# Mutating a nanobody against a plant pectinesterase inhibitor domain

The target is a pectinesterase inhibitor domain-containing protein from a flowering plant. The site lies mostly on helices, where many acidic side chains sit among polar and hydrophobic ones, including a tryptophan.

Target sequence: MSKMVQSHGLKPREVAAMHDCVELLSDSVDQLRRAMGEMTQIKGSNFGLMMNDIQTWVSAALTDEDTCTDGFAGNAMNGNLKTTVRARVVTMAHMTSNALGLINSYAFLHN

Starting nanobody: DVQLVESGGGLVQPGGSLRLSCAASESIFSGHSMAWYRQGPGEQRELVAVITSRGGTNYADSVKGRFTISRDNAKNMVYLLMSNLRPEDTAVYYCNRGSRDPWGQGTQVTVSS

All structures and binding changes here are computed, not measured. Residues are numbered sequentially along each chain, not by an antibody scheme, and belong to the nanobody unless marked as the target's. Each trial mutates the best design so far within its binding loops, CDR1, CDR2 and CDR3.

1. What does R54->Y + N58->Q do? In CDR2, R54 forms salt bridges with target D20 and E23 and rests against target L24 and T67. N58 lies against target S59 and A60 and hydrogen-bonds to target T63. The pair is predicted to weaken binding greatly. No reliable pose emerges, but losing a positive charge beside two acids is a plausible cost.

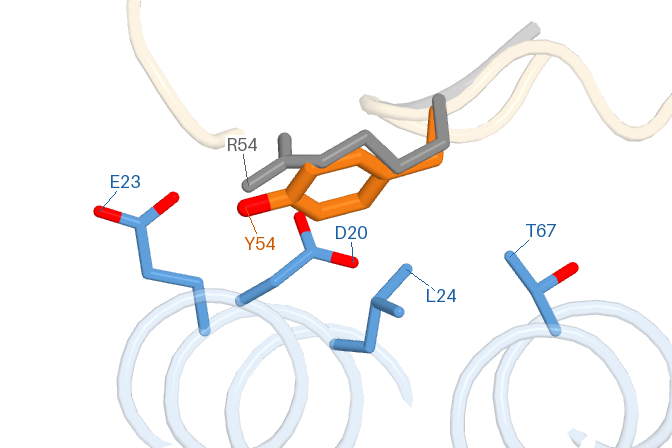
R54->Y overlaid on the earlier pose near target D20, E23, L24 and T67, with the old side chain gray, the new one orange and target residues blue. Here and below, any dashes link polar atoms that lie close in one sampled model; the text counts only contacts that most of the models share.

2. How does N58->A + G98->D fare? N58 bonds to target T63, while G98 in CDR3 only grazes target R34 and W57. The variant is a far poorer predicted binder. Its placement is uncertain, though alanine cannot supply the side-chain hydrogen bond, which may contribute.

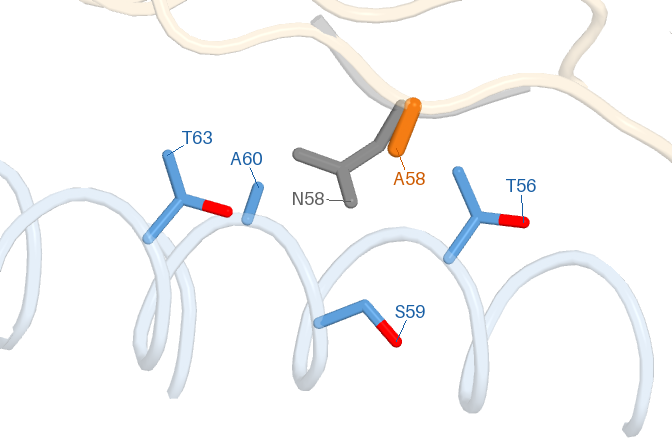
N58->A overlaid on the earlier pose, with target T56, S59, A60 and T63.

3. What about G31->Y + T52->I + N58->M? G31 in CDR1 brushes target E23 and D27. T52 in CDR2 touches target T63 and hydrogen-bonds to target D64, and N58 bonds to target T63. The set is predicted to be strongly deleterious. There is no dependable pose, but two hydrophobic replacements in CDR2 could leave polar partners unsatisfied.

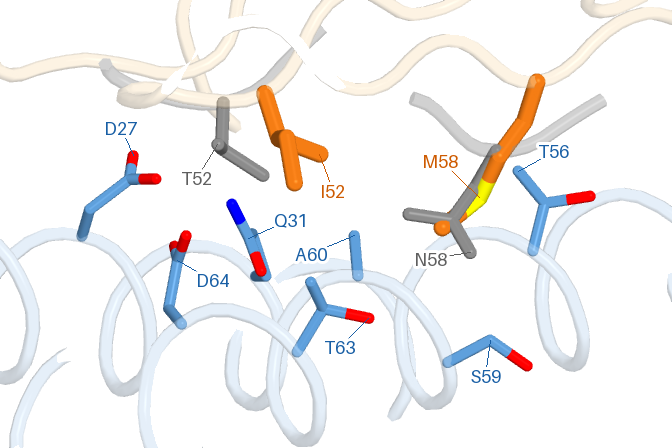
N58->M and T52->I near target S59, A60, T63 and D64.

4. What follows from H32->K + R54->M? H32 in CDR1 lightly touches target D27 and D30, and R54 pairs with target D20 and E23. These mutations are predicted to diminish binding sharply. The new contacts are unresolved. Methionine cannot form salt bridges, and a lysine in another loop apparently does not compensate.

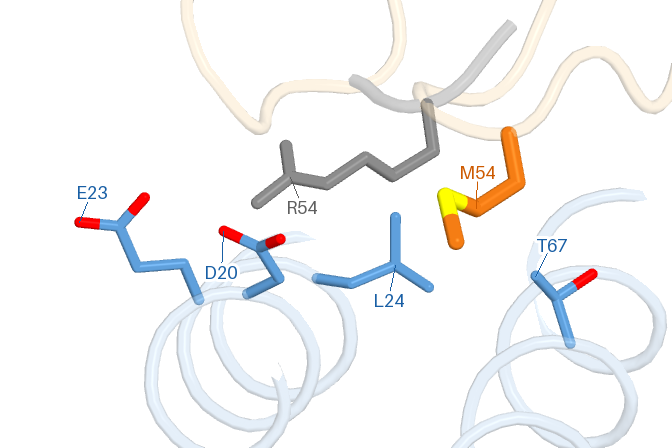
R54->M with target D20, E23, L24 and T67.

5. How does V50->L + N58->Y compare? V50 in CDR2 sits against target W57 and A60, and N58 against target S59, A60 and T63. The result is a poorer predicted binder, with no trustworthy pose. Both side chains grow, so crowding around target A60 is one possibility.

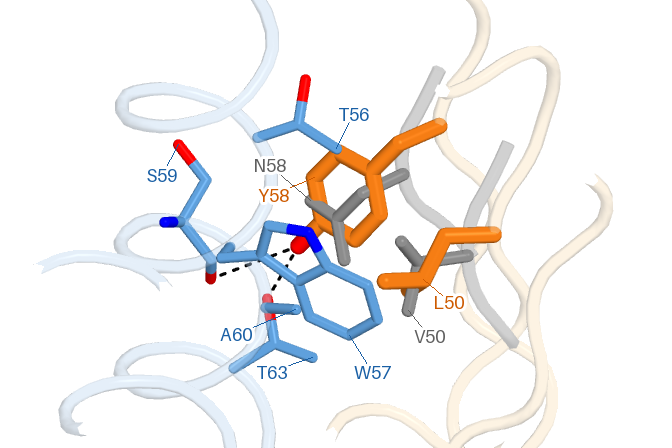
N58->Y and V50->L near target W57, S59, A60 and T63.

6. What happens with R54->Y + N58->T? R54 supplies the salt bridges to target D20 and E23, and N58 the bond to target T63. The combination is predicted to be highly deleterious. It cannot be placed with confidence, but tyrosine lacks the charge, and threonine may be too short to stand in for asparagine.

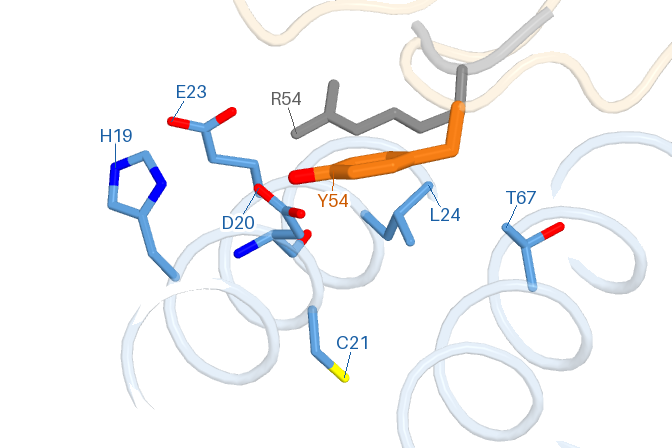
R54->Y beside target H19, D20, E23, L24 and T67.

7. Does T52->D + G98->H + S99->N change the picture? T52 bonds to target D64. In CDR3, G98 and S99 skim target R34, and G98 also skims target W57. The trio is predicted to weaken binding severely. The geometry is unsettled, although an aspartate next to target D64 might be repelled.

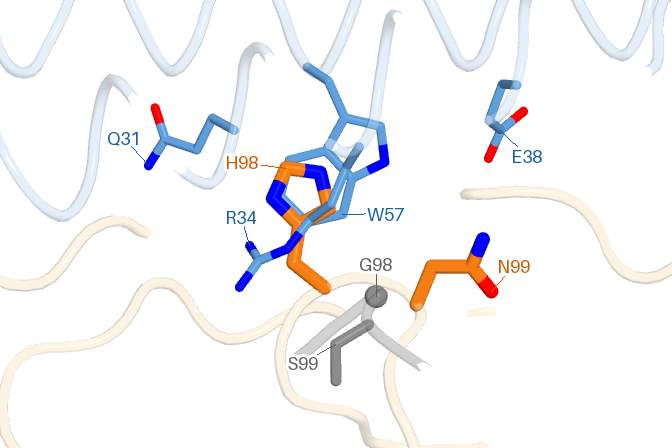
G98->H and S99->N overlaid on the earlier pose, with target Q31, R34, E38 and W57.

8. What comes of H32->N + A35->G + T52->N? H32 grazes target D27 and D30, A35 in CDR1 rests on target W57, and T52 bonds to target D64. This set is predicted to strengthen binding and becomes the best design so far. N52 hydrogen-bonds to both target D64 and T67 and meets target L24, while N32 and G35 make no lasting contact. R100 in CDR3 gains a salt bridge to target D30, though framework L47 loses its packing against target D53, as does V50 against target W57. The longer reach of the N52 amide may explain the gain, but no mutation is tested alone.

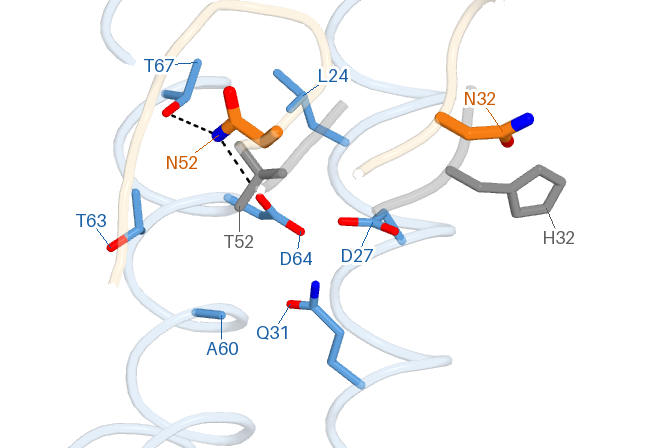
T52->N and H32->N with target L24, D27, T63, D64 and T67.

9. Where does G31->K + N52->L + G98->R lead? G31 brushes target E23, N52 bonds to target D64 and T67, and G98 now has a backbone hydrogen bond with target R34. The variant is a much poorer predicted binder and finds no convincing pose. Leucine is close to asparagine in size, so lost hydrogen bonding is a reasonable suspect.

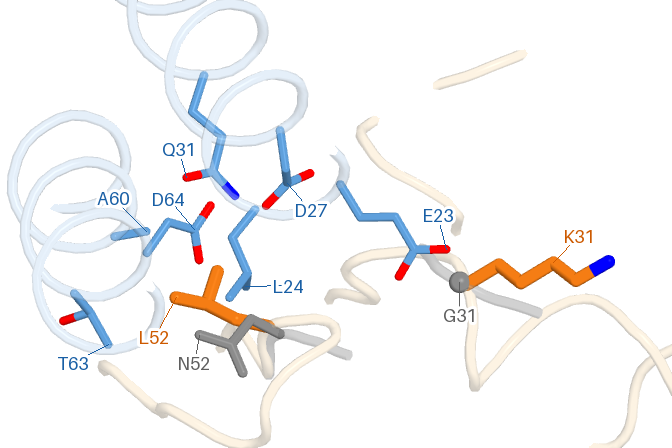
N52->L and G31->K overlaid on the earlier pose, near target E23, L24, D27 and D64.

10. What is the effect of G31->K + S33->A + N58->A? G31 makes slight contact with target E23, S33 in CDR1 hydrogen-bonds to target D27, and N58 to target T63. The mutations are predicted to diminish binding greatly. The interface is too uncertain to read, but the alanines remove two hydrogen-bonding groups, which probably matters.

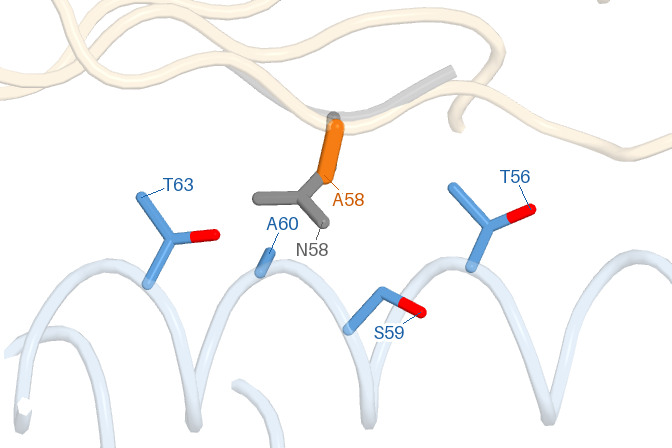
N58->A with target T56, S59, A60 and T63.

11. Does T57->A + Y59->L make a difference? Both lie in CDR2, where T57 just reaches target T63 and Y59 just reaches target T56. The pair is predicted to be beneficial and is carried forward. The new residues touch the same partners just as faintly, and R54 loses its packing against target D20. These contacts do not explain the gain.

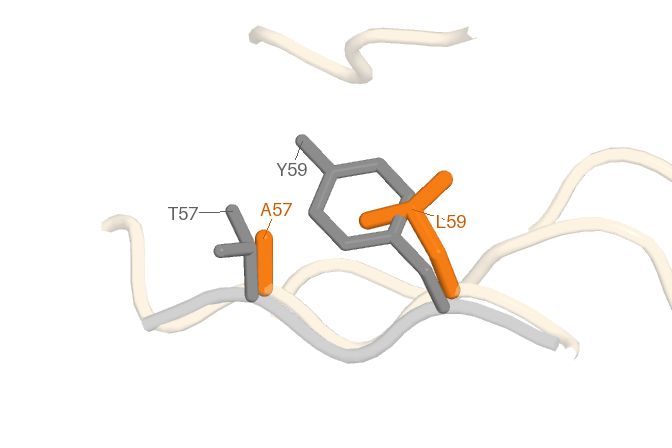
T57->A and Y59->L, with no target residue close enough to draw.

12. How does V50->S + N58->V + G98->E turn out? V50 now only skims target Q31 and A60, N58 bonds to target T63, and G98 to target R34. The set is predicted to be strongly deleterious, leaving no clear pose. Every replacement of N58 so far accompanies a loss, which suggests that its amide matters, although it never changes alone.

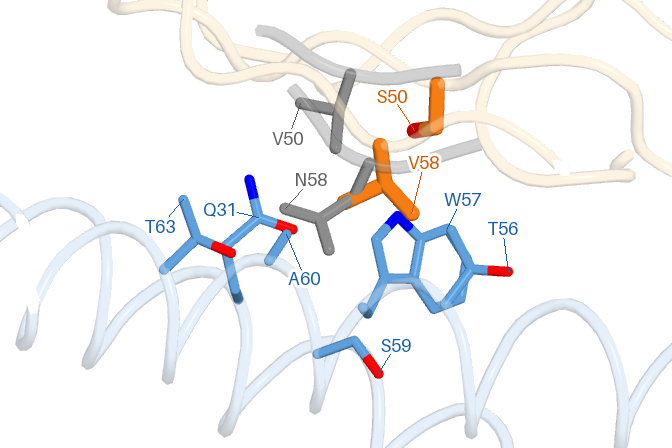
N58->V and V50->S near target Q31, S59, A60 and T63.

13. What if N32->H + N52->T + A57->T restores three starting residues? N32 has no stable partner, N52 bonds to target D64 and T67, and A57 grazes target T63. The reversal is predicted to weaken binding greatly. Its contacts cannot be assigned, but the result fits the idea that asparagine spans target D64 and T67 better than threonine.

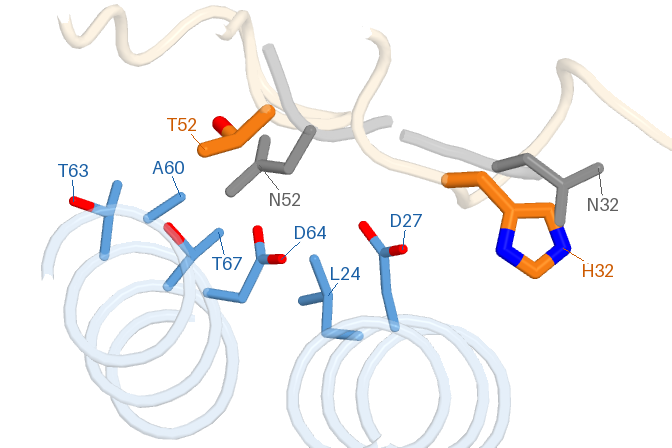
N52->T and N32->H with target L24, D27, D64 and T67.

14. What does N52->R + N58->T + R100->D bring? N52 and N58 bond to target D64, T67 and T63, while R100 pairs with target D30 close to the like-charged target R34. This is a far poorer predicted binder, with no reliable placement. Three polar anchors change at once, and any of them could account for the drop.

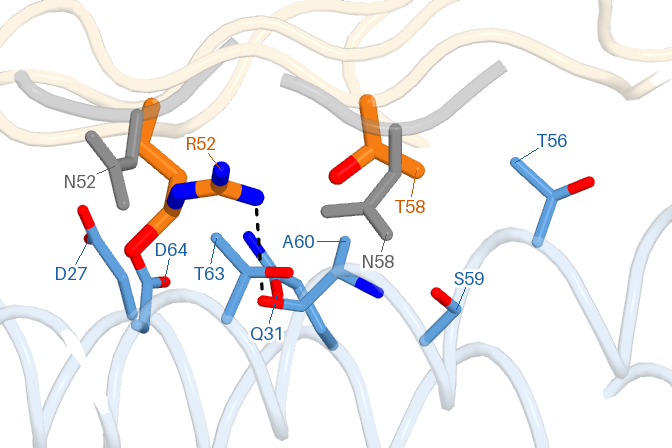
N52->R and N58->T near target D27, A60, T63 and D64.

15. How does the interface respond to S33->Y + S53->R? S33 hydrogen-bonds to target D27 and Q31, and S53 in CDR2 brushes target E23 and L24. The pair is predicted to be roughly neutral and is not kept. Y33 lies against target D27, D30, Q31 and W57 and bonds to target D30. R53 leans on target E23 and L24, and V50 settles against target W57 and A60. Framework E46, however, nears the like-charged target D53. That repulsion and the lost serine bonds may offset the added packing.

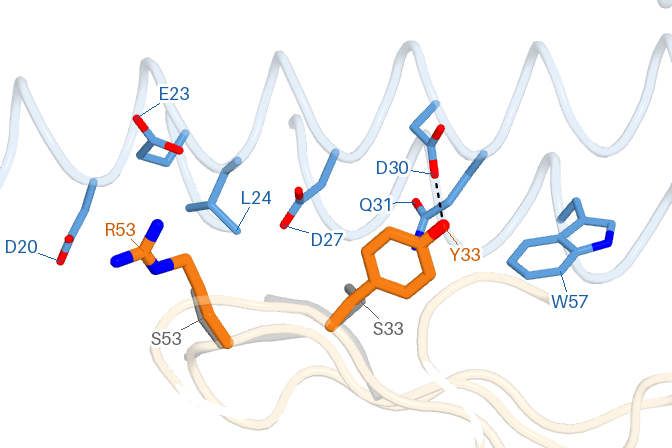
S33->Y and S53->R with target E23, L24, D27, D30, Q31 and W57.

16. What about S33->R + G98->E? S33 bonds to target D27 and Q31, and G98 has its backbone bond with target R34. The mutations are predicted to diminish binding steeply. With no credible pose the cause stays open, though arginine may fail to replace the serine's short-range bonds.

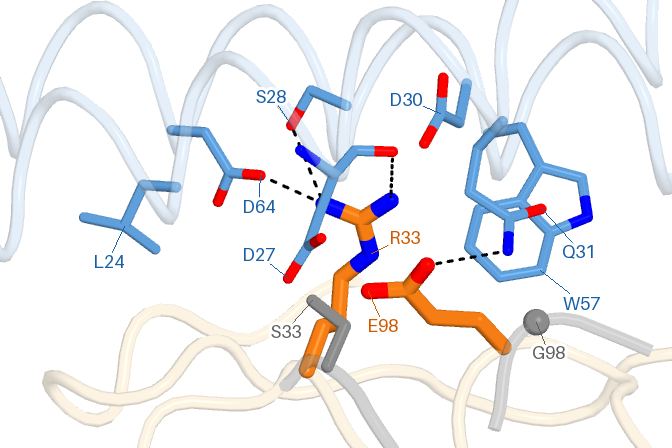
S33->R and G98->E near target D27, D30, Q31 and W57.

17. What results from S33->G + G98->S? Again, the old partners are target D27 and Q31 for S33, and target R34 for G98. The variant is a much poorer predicted binder. The nanobody shifts: G33 makes a backbone hydrogen bond with target T56, and S98 grazes target T56 and S59. In the framework, Y37 loses its packing against target W57, as do Q44 and E46 against target L49. The S33 hydroxyl may help hold the original alignment.

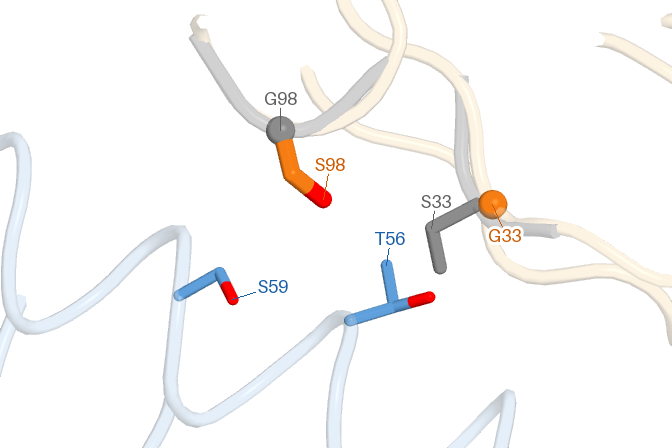
S33->G and G98->S near target T56 and S59, with the old binder overlaid on the new pose.

18. How does S53->L + G98->D fare? S53 lightly touches target E23 and L24, and G98 bonds to target R34. The pair is predicted to boost binding and is kept. L53 nestles against target D20, E23 and L24. D98 retains the backbone bond and rests on target W57, despite lying near the acidic target D27 and D30. Added packing plausibly outweighs that repulsion, though neither mutation can take sole credit.

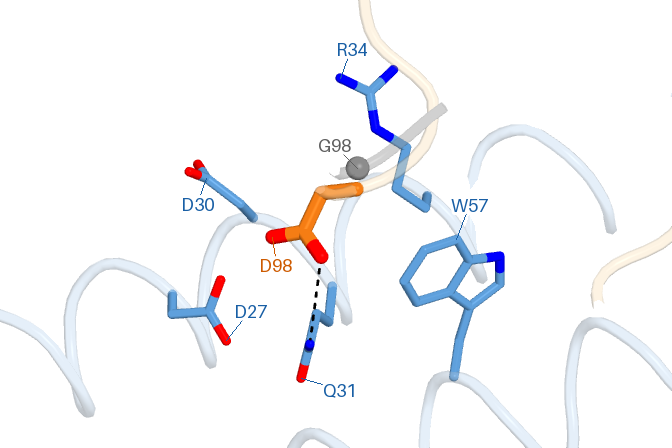
G98->D with target D27, D30, Q31, R34 and W57.

The overall best design comes from trial 18 and carries H32->N + A35->G + T52->N + S53->L + T57->A + Y59->L + G98->D. It is a far better predicted binder than the start, and its interface is modelled with confidence.

Final nanobody: DVQLVESGGGLVQPGGSLRLSCAASESIFSGNSMGWYRQGPGEQRELVAVINLRGGANLADSVKGRFTISRDNAKNMVYLLMSNLRPEDTAVYYCNRDSRDPWGQGTQVTVSS

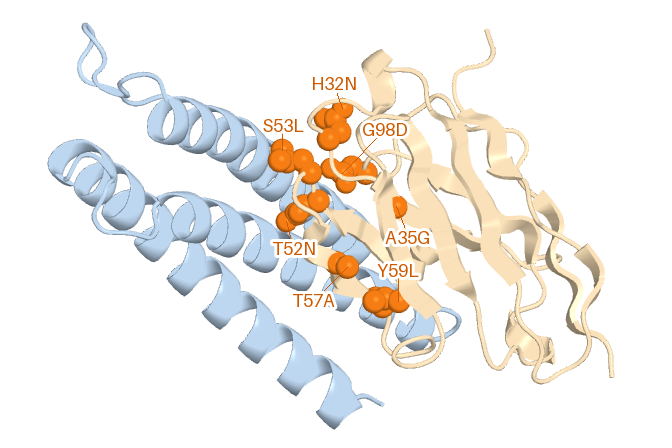
The final complex, with the target pale blue, the binder pale orange and side chains that differ from the start shown as orange spheres.

For this target, the predictions favor a CDR2 with well-matched polar groups: asparagine at 52 for target D64 and T67, asparagine at 58 for target T63, and arginine at 54 for target D20. Leucine at 53 adds packing around target L24. Since mutations always come in groups, these preferences are inferences.

Outside CDR2, the predictions favor a hydroxyl at 33, with serine bonding to target D27 and tyrosine tolerated in one pairing. R100 pairs with target D30, and position 98 keeps a backbone bond with target R34 as either glycine or aspartate. The framework, never mutated here, covers target L49, T56 and W57 through Y37, Q44, E46 and L47.

The changes to avoid are replacing N58, removing the charge at 54, putting a hydrophobic or charged residue at 52, and trimming S33 to alanine or glycine. Adding positive charge just because the site is acidic also finds no support, as no variant with a new lysine or arginine is a better predicted binder.